The target is competence protein ComEA from Psychrobacter, with the sequence: MLSHPVLAAPCFDNAQSAYNYLLTQEAAQSQVRTQTSININRATEAQLVALDGVGSSKAQAIILYREMFGGFKSVDELTKVKGIGAKTVEKNRRRLSVQD

The starting binder is a nanobody, numbered sequentially along its chain: QVQLQESGGGLVQAGGSLRLSCAASGRYFGFFDLGWYRQAPGKEREFVATISDDGSTYYADSVKGRFTISRDNAKNTVYLQMNSLKPEDTAVYYCAAGLRLGGEGPLDNPADAHYWGQGTQVTVSS

This is the structural model for those sequences.
């Protein structure tokens, strides 16, 4: 498919094509949300455990830190959270942000 | 938010024992270092004992061998068992909680505590 007219096209000639377009669009948006940055100042525990080397305990520690200290000023500040080192931050850096 | 409430203070004869309790409210109790501090009239608040999130304990020299700190994470409670009490132990005892960051030592400086209880009076008569 040289282009994706289904992404821009309001013109569907049957209900099945429209339904498949919506499913594909929802899957793509979901995938983009999981592949774009995780804002560590707003992320849920569920979003944080998707990070490499971050389980439920470390995710809770991140949330606790941001609640007590008013948030993270930079991605590197994650290393202030006990149990999160520079290696964990570097493994995840492309997926991390402090702003939307 | 963590709220701390001490109990178990009172009047006791020298040589006696008391057990202080500190009930914590709020989530994340297991992530905090917990400690006891005391303040006698006209003196600065001083460190007594602390227990870290991993269970390690630290004591002021003046109470070593006489006082024991412990924690029960299931009950969100920290305890101070005080034995062989002396009149010098008379003070208001405060429970404190602090979140220790990576590379930091024990909660043995009152400036590092993030939450404080209201205090409980311990009076040791001679």
């Amino acid at each position: 498919m040289l282009s994706h007219p289904v992404l821009a096209a309001p013109c569907f000639d049957n209900a099945q094509s429209a339904y498949n377009y919506l499913l594909t669009q929802e899957a793509a948006q979901s995938q983009v949300r999981t592949q774009t940055s995780i804002n560590i100042n707003r992320a849920t525990e569920a979003q944080l455990v998707a990070l490499d080397g971050v389980g439920s305990s470390k995710a809770q520690a991140i949330i606790l830190y941001r609640e007590m200290f008013g948030g993270f000023k930079s991605v590197d500040e994650l290393t202030k959270v006990k149990g999160i080192g520079a290696k964990t931050v570097e493994k995840n850096r492309r997926r991390l942000s402090v702003q939307d | 938010q963590v709220q701390l409430q001490e109990s178990g203070g009172g009047l006791v004869q020298a040589g006696g024992s008391l057990r202080l309790s500190c009930a914590a409210s709020g989530r994340y109790f297991g992530f905090f270092d917990l400690g006891w501090y005391r303040q006698a009239p006209g003196k600065e608040r001083e460190f007594v004992a602390t227990i870290s999130d991993d269970g390690s304990t630290y004591y002021a020299d003046s109470v070593k061998g006489r006082f024991t700190i412990s924690r029960d994470n299931a009950k969100n409670t920290v305890y101070l068992q005080m034995n062989s009490l002396k009149p010098e132990d008379t003070a208001v005892y405060y429970c404190a909680a602090g979140l220790r960051l990576g590379g930091e030592g024990p909660l043995d400086n009152p400036a590092d505590a993030h939450y404080w209880g209201q205090g409980t009076q311990v009076t040791v008569s001679s």

All structures and effects on binding described here are computational predictions, and none has been measured.

## Design 1: L99->F

Should the binder carry L99->F, its predicted affinity holds steady. In CDR3, L99 rests against L64 and M68 on a target helix. Phenylalanine keeps both and reaches the target's Y65 and F69, but the binder's F32 loses contact with M68. The gain and the loss may cancel, and the starting sequence remains the working design.

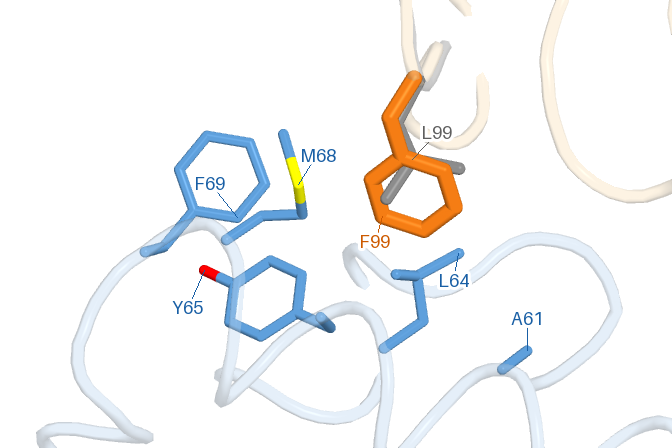
L99->F beside target A61, L64, Y65, M68 and F69, with the old side chain in gray, the new one in orange and target residues in blue. Only one of the repeated predictions is pictured each time, with dashes for its possible hydrogen bonds; a bond that most other predictions lack is treated as absent in the text.

## Design 2: Y115->V

With Y115->V, predicted binding is much weaker than in the working design. This CDR3 tyrosine lies against the target's M68, whereas the valine variant cannot be placed reliably on the target. A short, branched side chain probably cannot replace the broad surface that a ring offers to methionine. Y115 is kept.

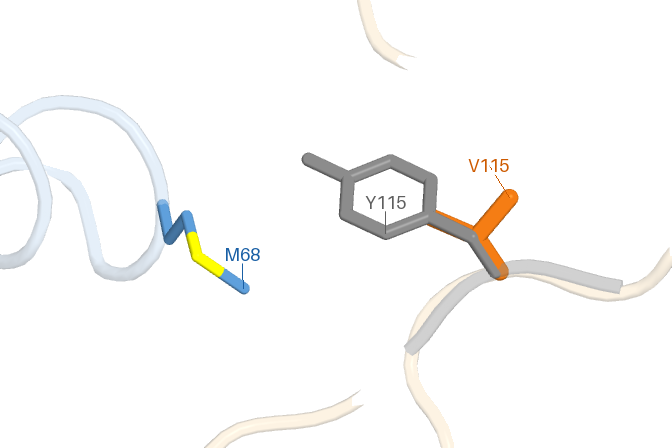
Y115->V near target M68, with the variant laid onto the earlier design's pose.

## Design 3: F32->L

The prediction for F32->L is a large loss of binding. F32, in CDR1, touches the target's L64 and M68, and with leucine no dependable complex emerges. Since leucine is also hydrophobic, the size or flat shape of the ring may be what matters. The edit is set aside.

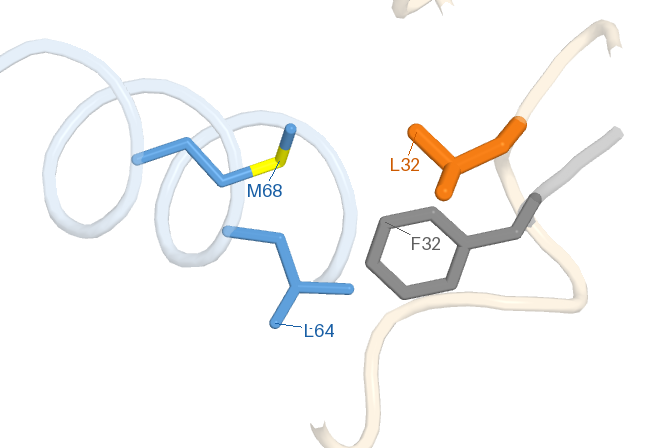
F32->L beside target L64 and M68.

## Design 4: F31->L

The F31->L variant is predicted to bind less tightly than the working design. In CDR1, F31 meets the target's S57, Q60, A61 and L64, and leucine keeps all but S57. Elsewhere, binder R27 gains a salt bridge to target E67, and binder H114 reaches target F69. These mixed changes do not clearly explain the decline, and the working design is unchanged.

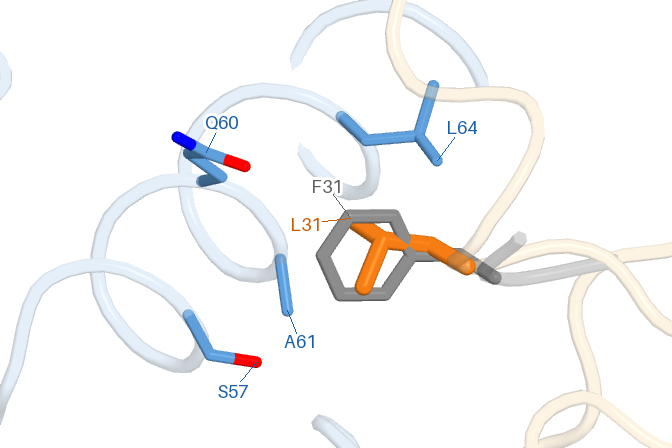
F31->L beside target S57, Q60, A61 and L64.

## Design 5: R100->E

In the R100->E variant, modelled recognition of the target is far poorer. R100 in CDR3 only grazes the target's K82, yet reversing its charge leaves the binder without a well-defined placement. Glutamate might seem the better neighbour for lysine, so the contacts do not explain this result. Arginine stays.

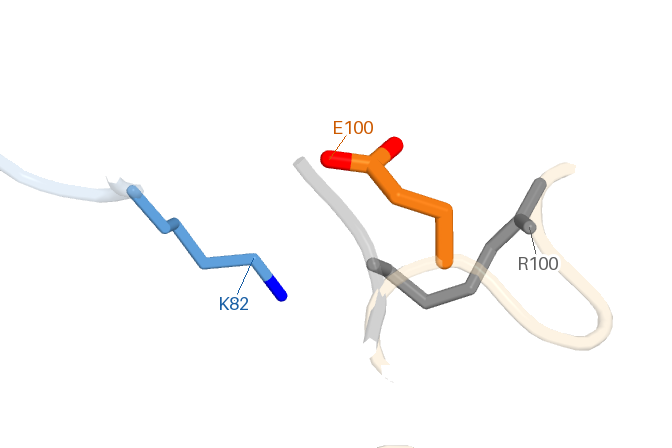
R100->E near target K82, with the variant superimposed on the earlier design's pose.

## Design 6: F31->Y

Under F31->Y, predicted affinity drops sharply. Tyrosine adds only a hydroxyl to the ring that sits against the target's S57, Q60, A61 and L64, but the complex is no longer modelled with confidence. The site may lack room for that group, or bury it without a hydrogen-bond partner. The edit is dropped.

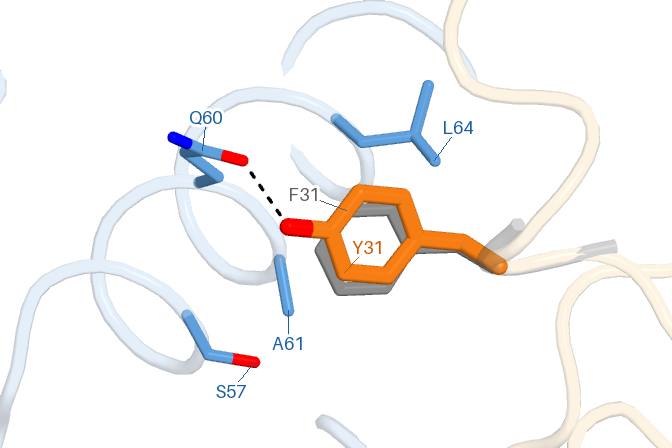
F31->Y with target S57, Q60, A61 and L64.

## Design 7: H114->I

Should the binder carry H114->I, its affinity is expected to fall steeply. H114 in CDR3 leans on the target's M68, and the isoleucine variant has no reliable binding mode. Greater hydrophobicity appears insufficient here, perhaps because a flat ring fits where a branched side chain does not. H114 is retained.

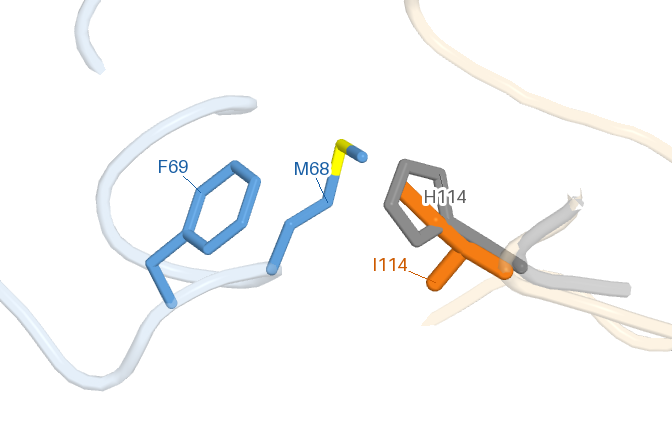
H114->I beside target M68 and F69.

## Design 8: Y28->M

With Y28->M, computed binding is greatly weakened. The CDR1 tyrosine covers the target's Q60 and L64, while methionine leaves the arrangement of the complex uncertain. A flexible chain may be a poor substitute for a rigid ring on this stretch of helix. The working design keeps Y28.

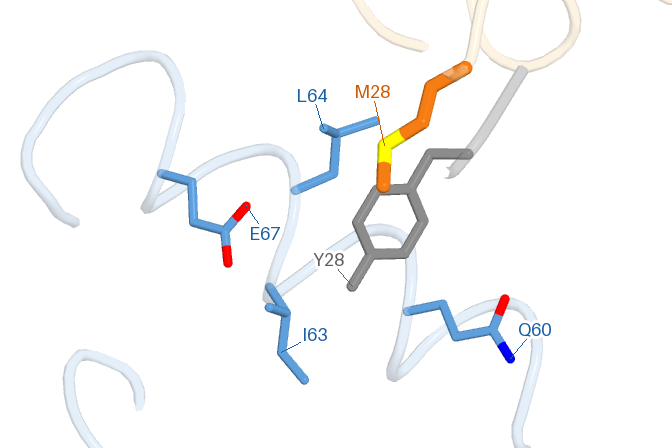
Y28->M beside target Q60, I63, L64 and E67.

## Design 9: L101->Y

The prediction for L101->Y is a loss of binding. L101 in CDR3 sits against the target's aromatic Y65 and F69. Tyrosine preserves these contacts and extends to target K80, while binder D33 gains a salt bridge to target K82. The added contacts do not account for the poorer outcome, and the edit is not carried forward.

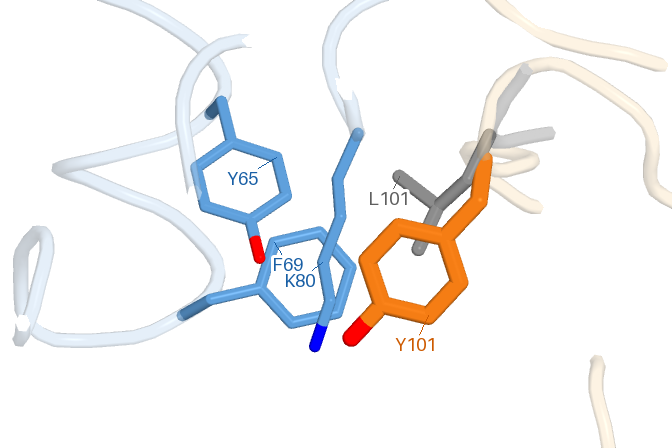
L101->Y beside target Y65, F69 and K80.

## Design 10: G102->Q

The G102->Q variant is predicted to bind more tightly than the working design. Glycine at this CDR3 position offers only a backbone-to-backbone hydrogen bond with the target's K80. Glutamine keeps that bond, lies along target K80 and K82, and adds hydrogen bonds to the target backbone at T79, G83 and I84.

Backbone groups in and beside a loop are often free to pair with a side-chain amide, which plausibly explains the gain. It comes even though binder R100 now sits close to the like charge of target K82. This variant becomes the working design.

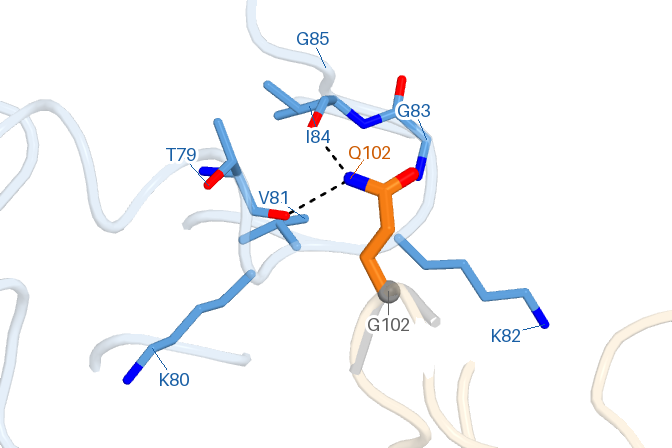
G102->Q beside the target segment from T79 to G85.

## Design 11: L99->V

In the L99->V variant, predicted recognition is much poorer. In the working design, L99 touches the target's L64, Y65 and M68, and the shorter valine loses Y65. Binder Q102 also trades its hydrogen bond to the backbone of target G83 for one to V81. Valine probably underfills this hydrophobic site, and the edit is discarded.

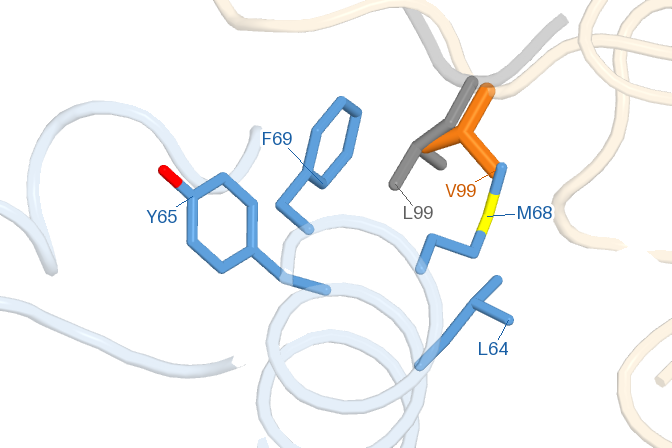
L99->V beside target L64, Y65, M68 and F69.

## Design 12: F32->L

Under F32->L, now alongside Q102, the binder's computed affinity moves downward. Leucine holds the target's M68 but gives up L64. New contacts from binder L99 to target F69, and from binder Q102 to the backbone of target V81, do not compensate. The ring seems necessary to span both helix residues, so F32 stays.

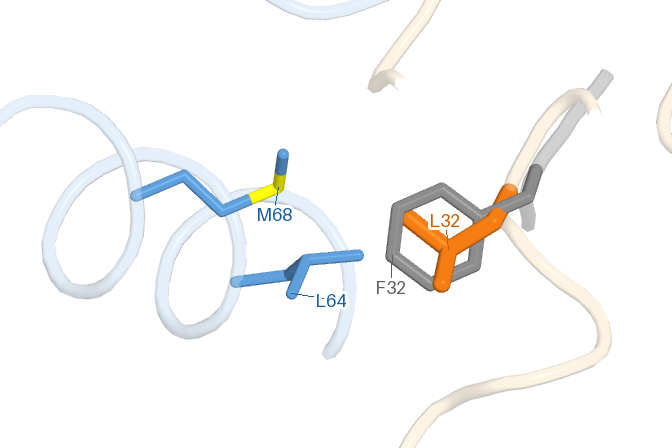
F32->L with target L64 and M68.

## Design 13: F31->L

Should the binder carry F31->L together with Q102, its predicted affinity rises. Leucine again gives up the target's S57 while keeping Q60, A61 and L64, and binder R27 again pairs with target E67. This time binder Y28 also reaches target I63.

The salt bridge alone cannot explain the gain, because it also forms in design 4, where the same edit is unfavourable. The smaller side chain may let CDR1 settle better once Q102 holds the target loop. The edit joins the working design.

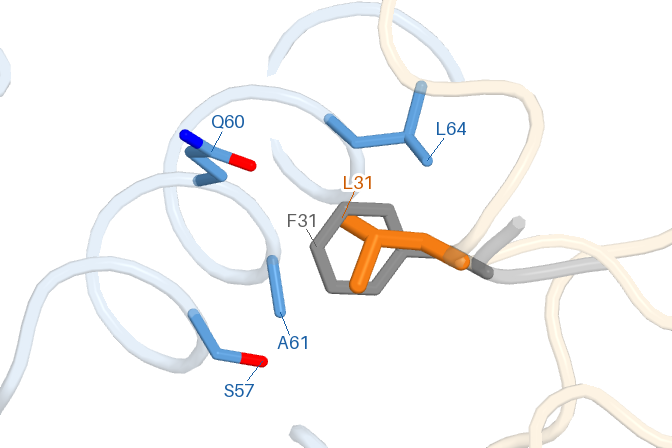
F31->L with target S57, Q60, A61 and L64.

## Design 14: F32->S

With F32->S, modelled binding is far weaker. Small, polar serine scarcely reaches the target's L64 and M68, which phenylalanine covers. Binder Y28 and L31 also lose target L64, and binder L99 loses target M68 while gaining F69. Binder Y28 forms a hydrogen bond to target E45, and binder R27 approaches the like charge of target R66. Such widespread change suggests that F32 helps seat its neighbours, and it is retained.

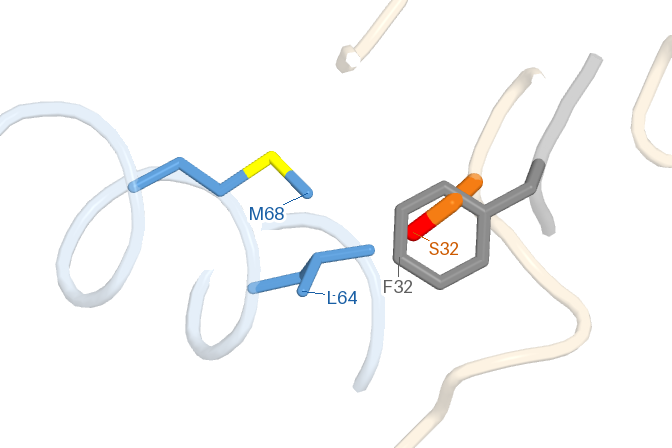
F32->S beside target L64 and M68.

## Design 15: L101->Y

The prediction for L101->Y, in a binder that now has L31 and Q102, is essentially no change in binding. Tyrosine again adds target K80 to Y65 and F69. Binder D33, L99 and Q102 gain contacts with target K82, F69 and the T79 backbone, respectively, and binder R100 no longer crowds K82. However, binder Y28 loses target I63. The extra contacts bring no clear benefit, so L101 stays.

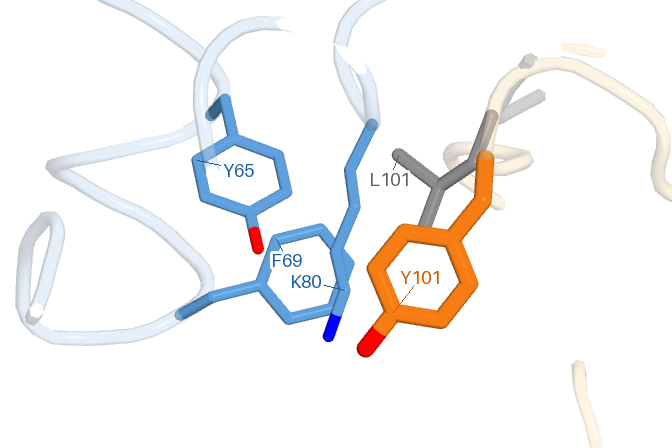
L101->Y with target Y65, F69 and K80.

## Design 16: L99->F

The L99->F variant, now built on L31 and Q102, is expected to bind more tightly than the working design. Phenylalanine adds the target's A61 and F69 to leucine's contacts with L64, Y65 and M68. Binder D33 forms a salt bridge with target K82, binder R100 is no longer close to that lysine, and binder L101 reaches target K80. Against this, binder Q102 loses its bond to target I84, and binder H114 loses target F69.

In contrast to design 1, binder F32 keeps its hold on target M68, which may be why the larger ring now helps. The edit is carried forward.

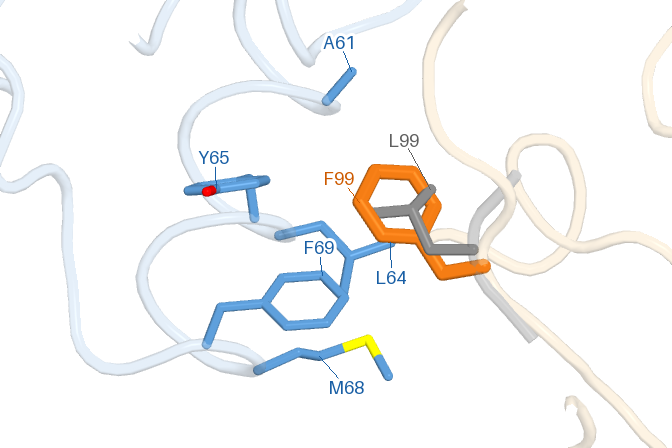
L99->F with target A61, L64, Y65, M68 and F69.

## Design 17: F99->M

In the F99->M variant, computed recognition is poorer. Methionine touches the same target residues as phenylalanine. Binder Q102 and H114 regain target I84 and F69, respectively, but target K82 loses its salt bridge with binder D33 and is again near binder R100. Either this less favourable charge arrangement or the loss of a rigid ring could be responsible. F99 is kept.

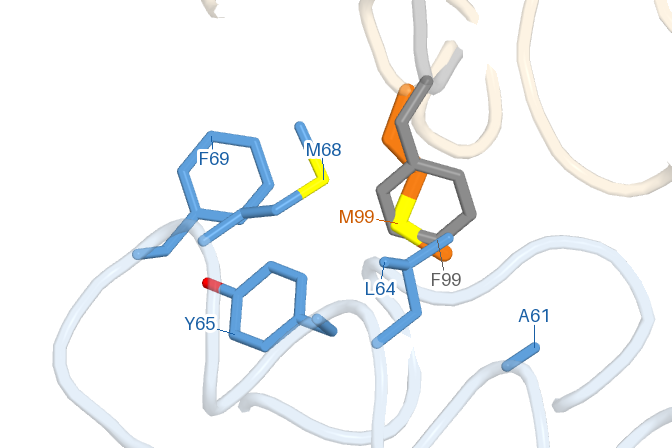
F99->M beside target A61, L64, Y65, M68 and F69.

## Design 18: Y28->Q

Under Y28->Q, predicted affinity declines. Tyrosine spans the target's Q60, I63 and L64, whereas glutamine retains only L64. The salt bridge from binder R27 to target E67 disappears, as does the contact of binder Y115 with target M68. As with methionine at this position, a flexible chain seems unable to stand in for the ring, and Y28 remains.

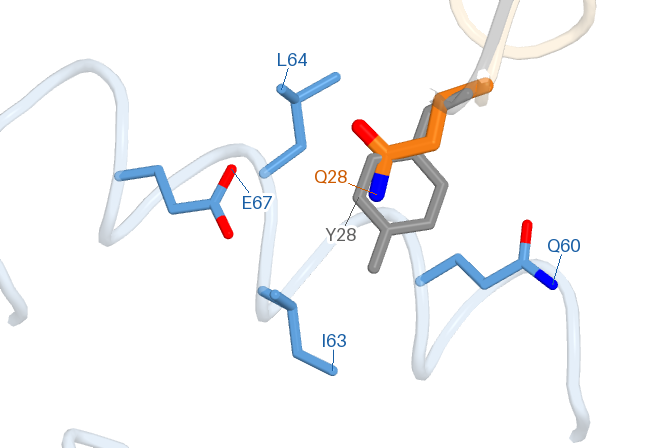
Y28->Q beside target Q60, I63, L64 and E67.

## The final design and the target's preferences

The best design overall carries F31->L, L99->F and G102->Q. Its interface is modelled with confidence, and it is predicted to bind far better than the starting binder.

Its sequence is: QVQLQESGGGLVQAGGSLRLSCAASGRYFGLFDLGWYRQAPGKEREFVATISDDGSTYYADSVKGRFTISRDNAKNTVYLQMNSLKPEDTAVYYCAAGFRLQGEGPLDNPADAHYWGQGTQVTVSS

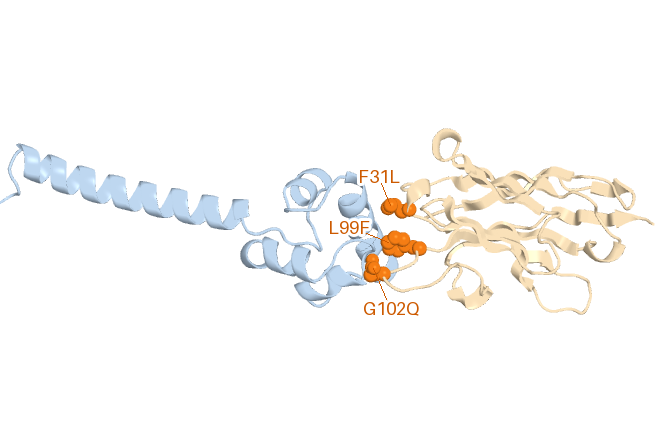
The final complex, with the target in pale blue, the binder in pale orange and side chains that differ from the start as orange spheres.

The predictions favour a binder that covers the hydrophobic helix face formed by the target's L64, Y65, M68 and F69. Aromatic side chains at binder positions 28, 32 and 99 carry much of this surface, supported by leucines at 31 and 101 and by the rings of H114 and Y115 against target M68. Some of these preferences depend on context: binder L31 helps only with Q102 present, and F99 outperforms leucine only in the design that has both.

Around this core, the favoured contacts are polar. Glutamine at binder position 102 engages the backbone of the target around K80 and G83, binder D33 and D53 pair with target K82, and binder R27 pairs with target E67, although the binder residues in these salt bridges are not themselves varied.

Within the binder, the predictions argue against replacing the rings at 28, 32, 114 and 115 with the smaller or more flexible side chains tried, and against valine or methionine at 99. Extra bulk is no general remedy, since tyrosine is strongly disfavoured at 31 and at best neutral at 101. They also favour keeping arginine over glutamate at 100, despite its slight contact with the target.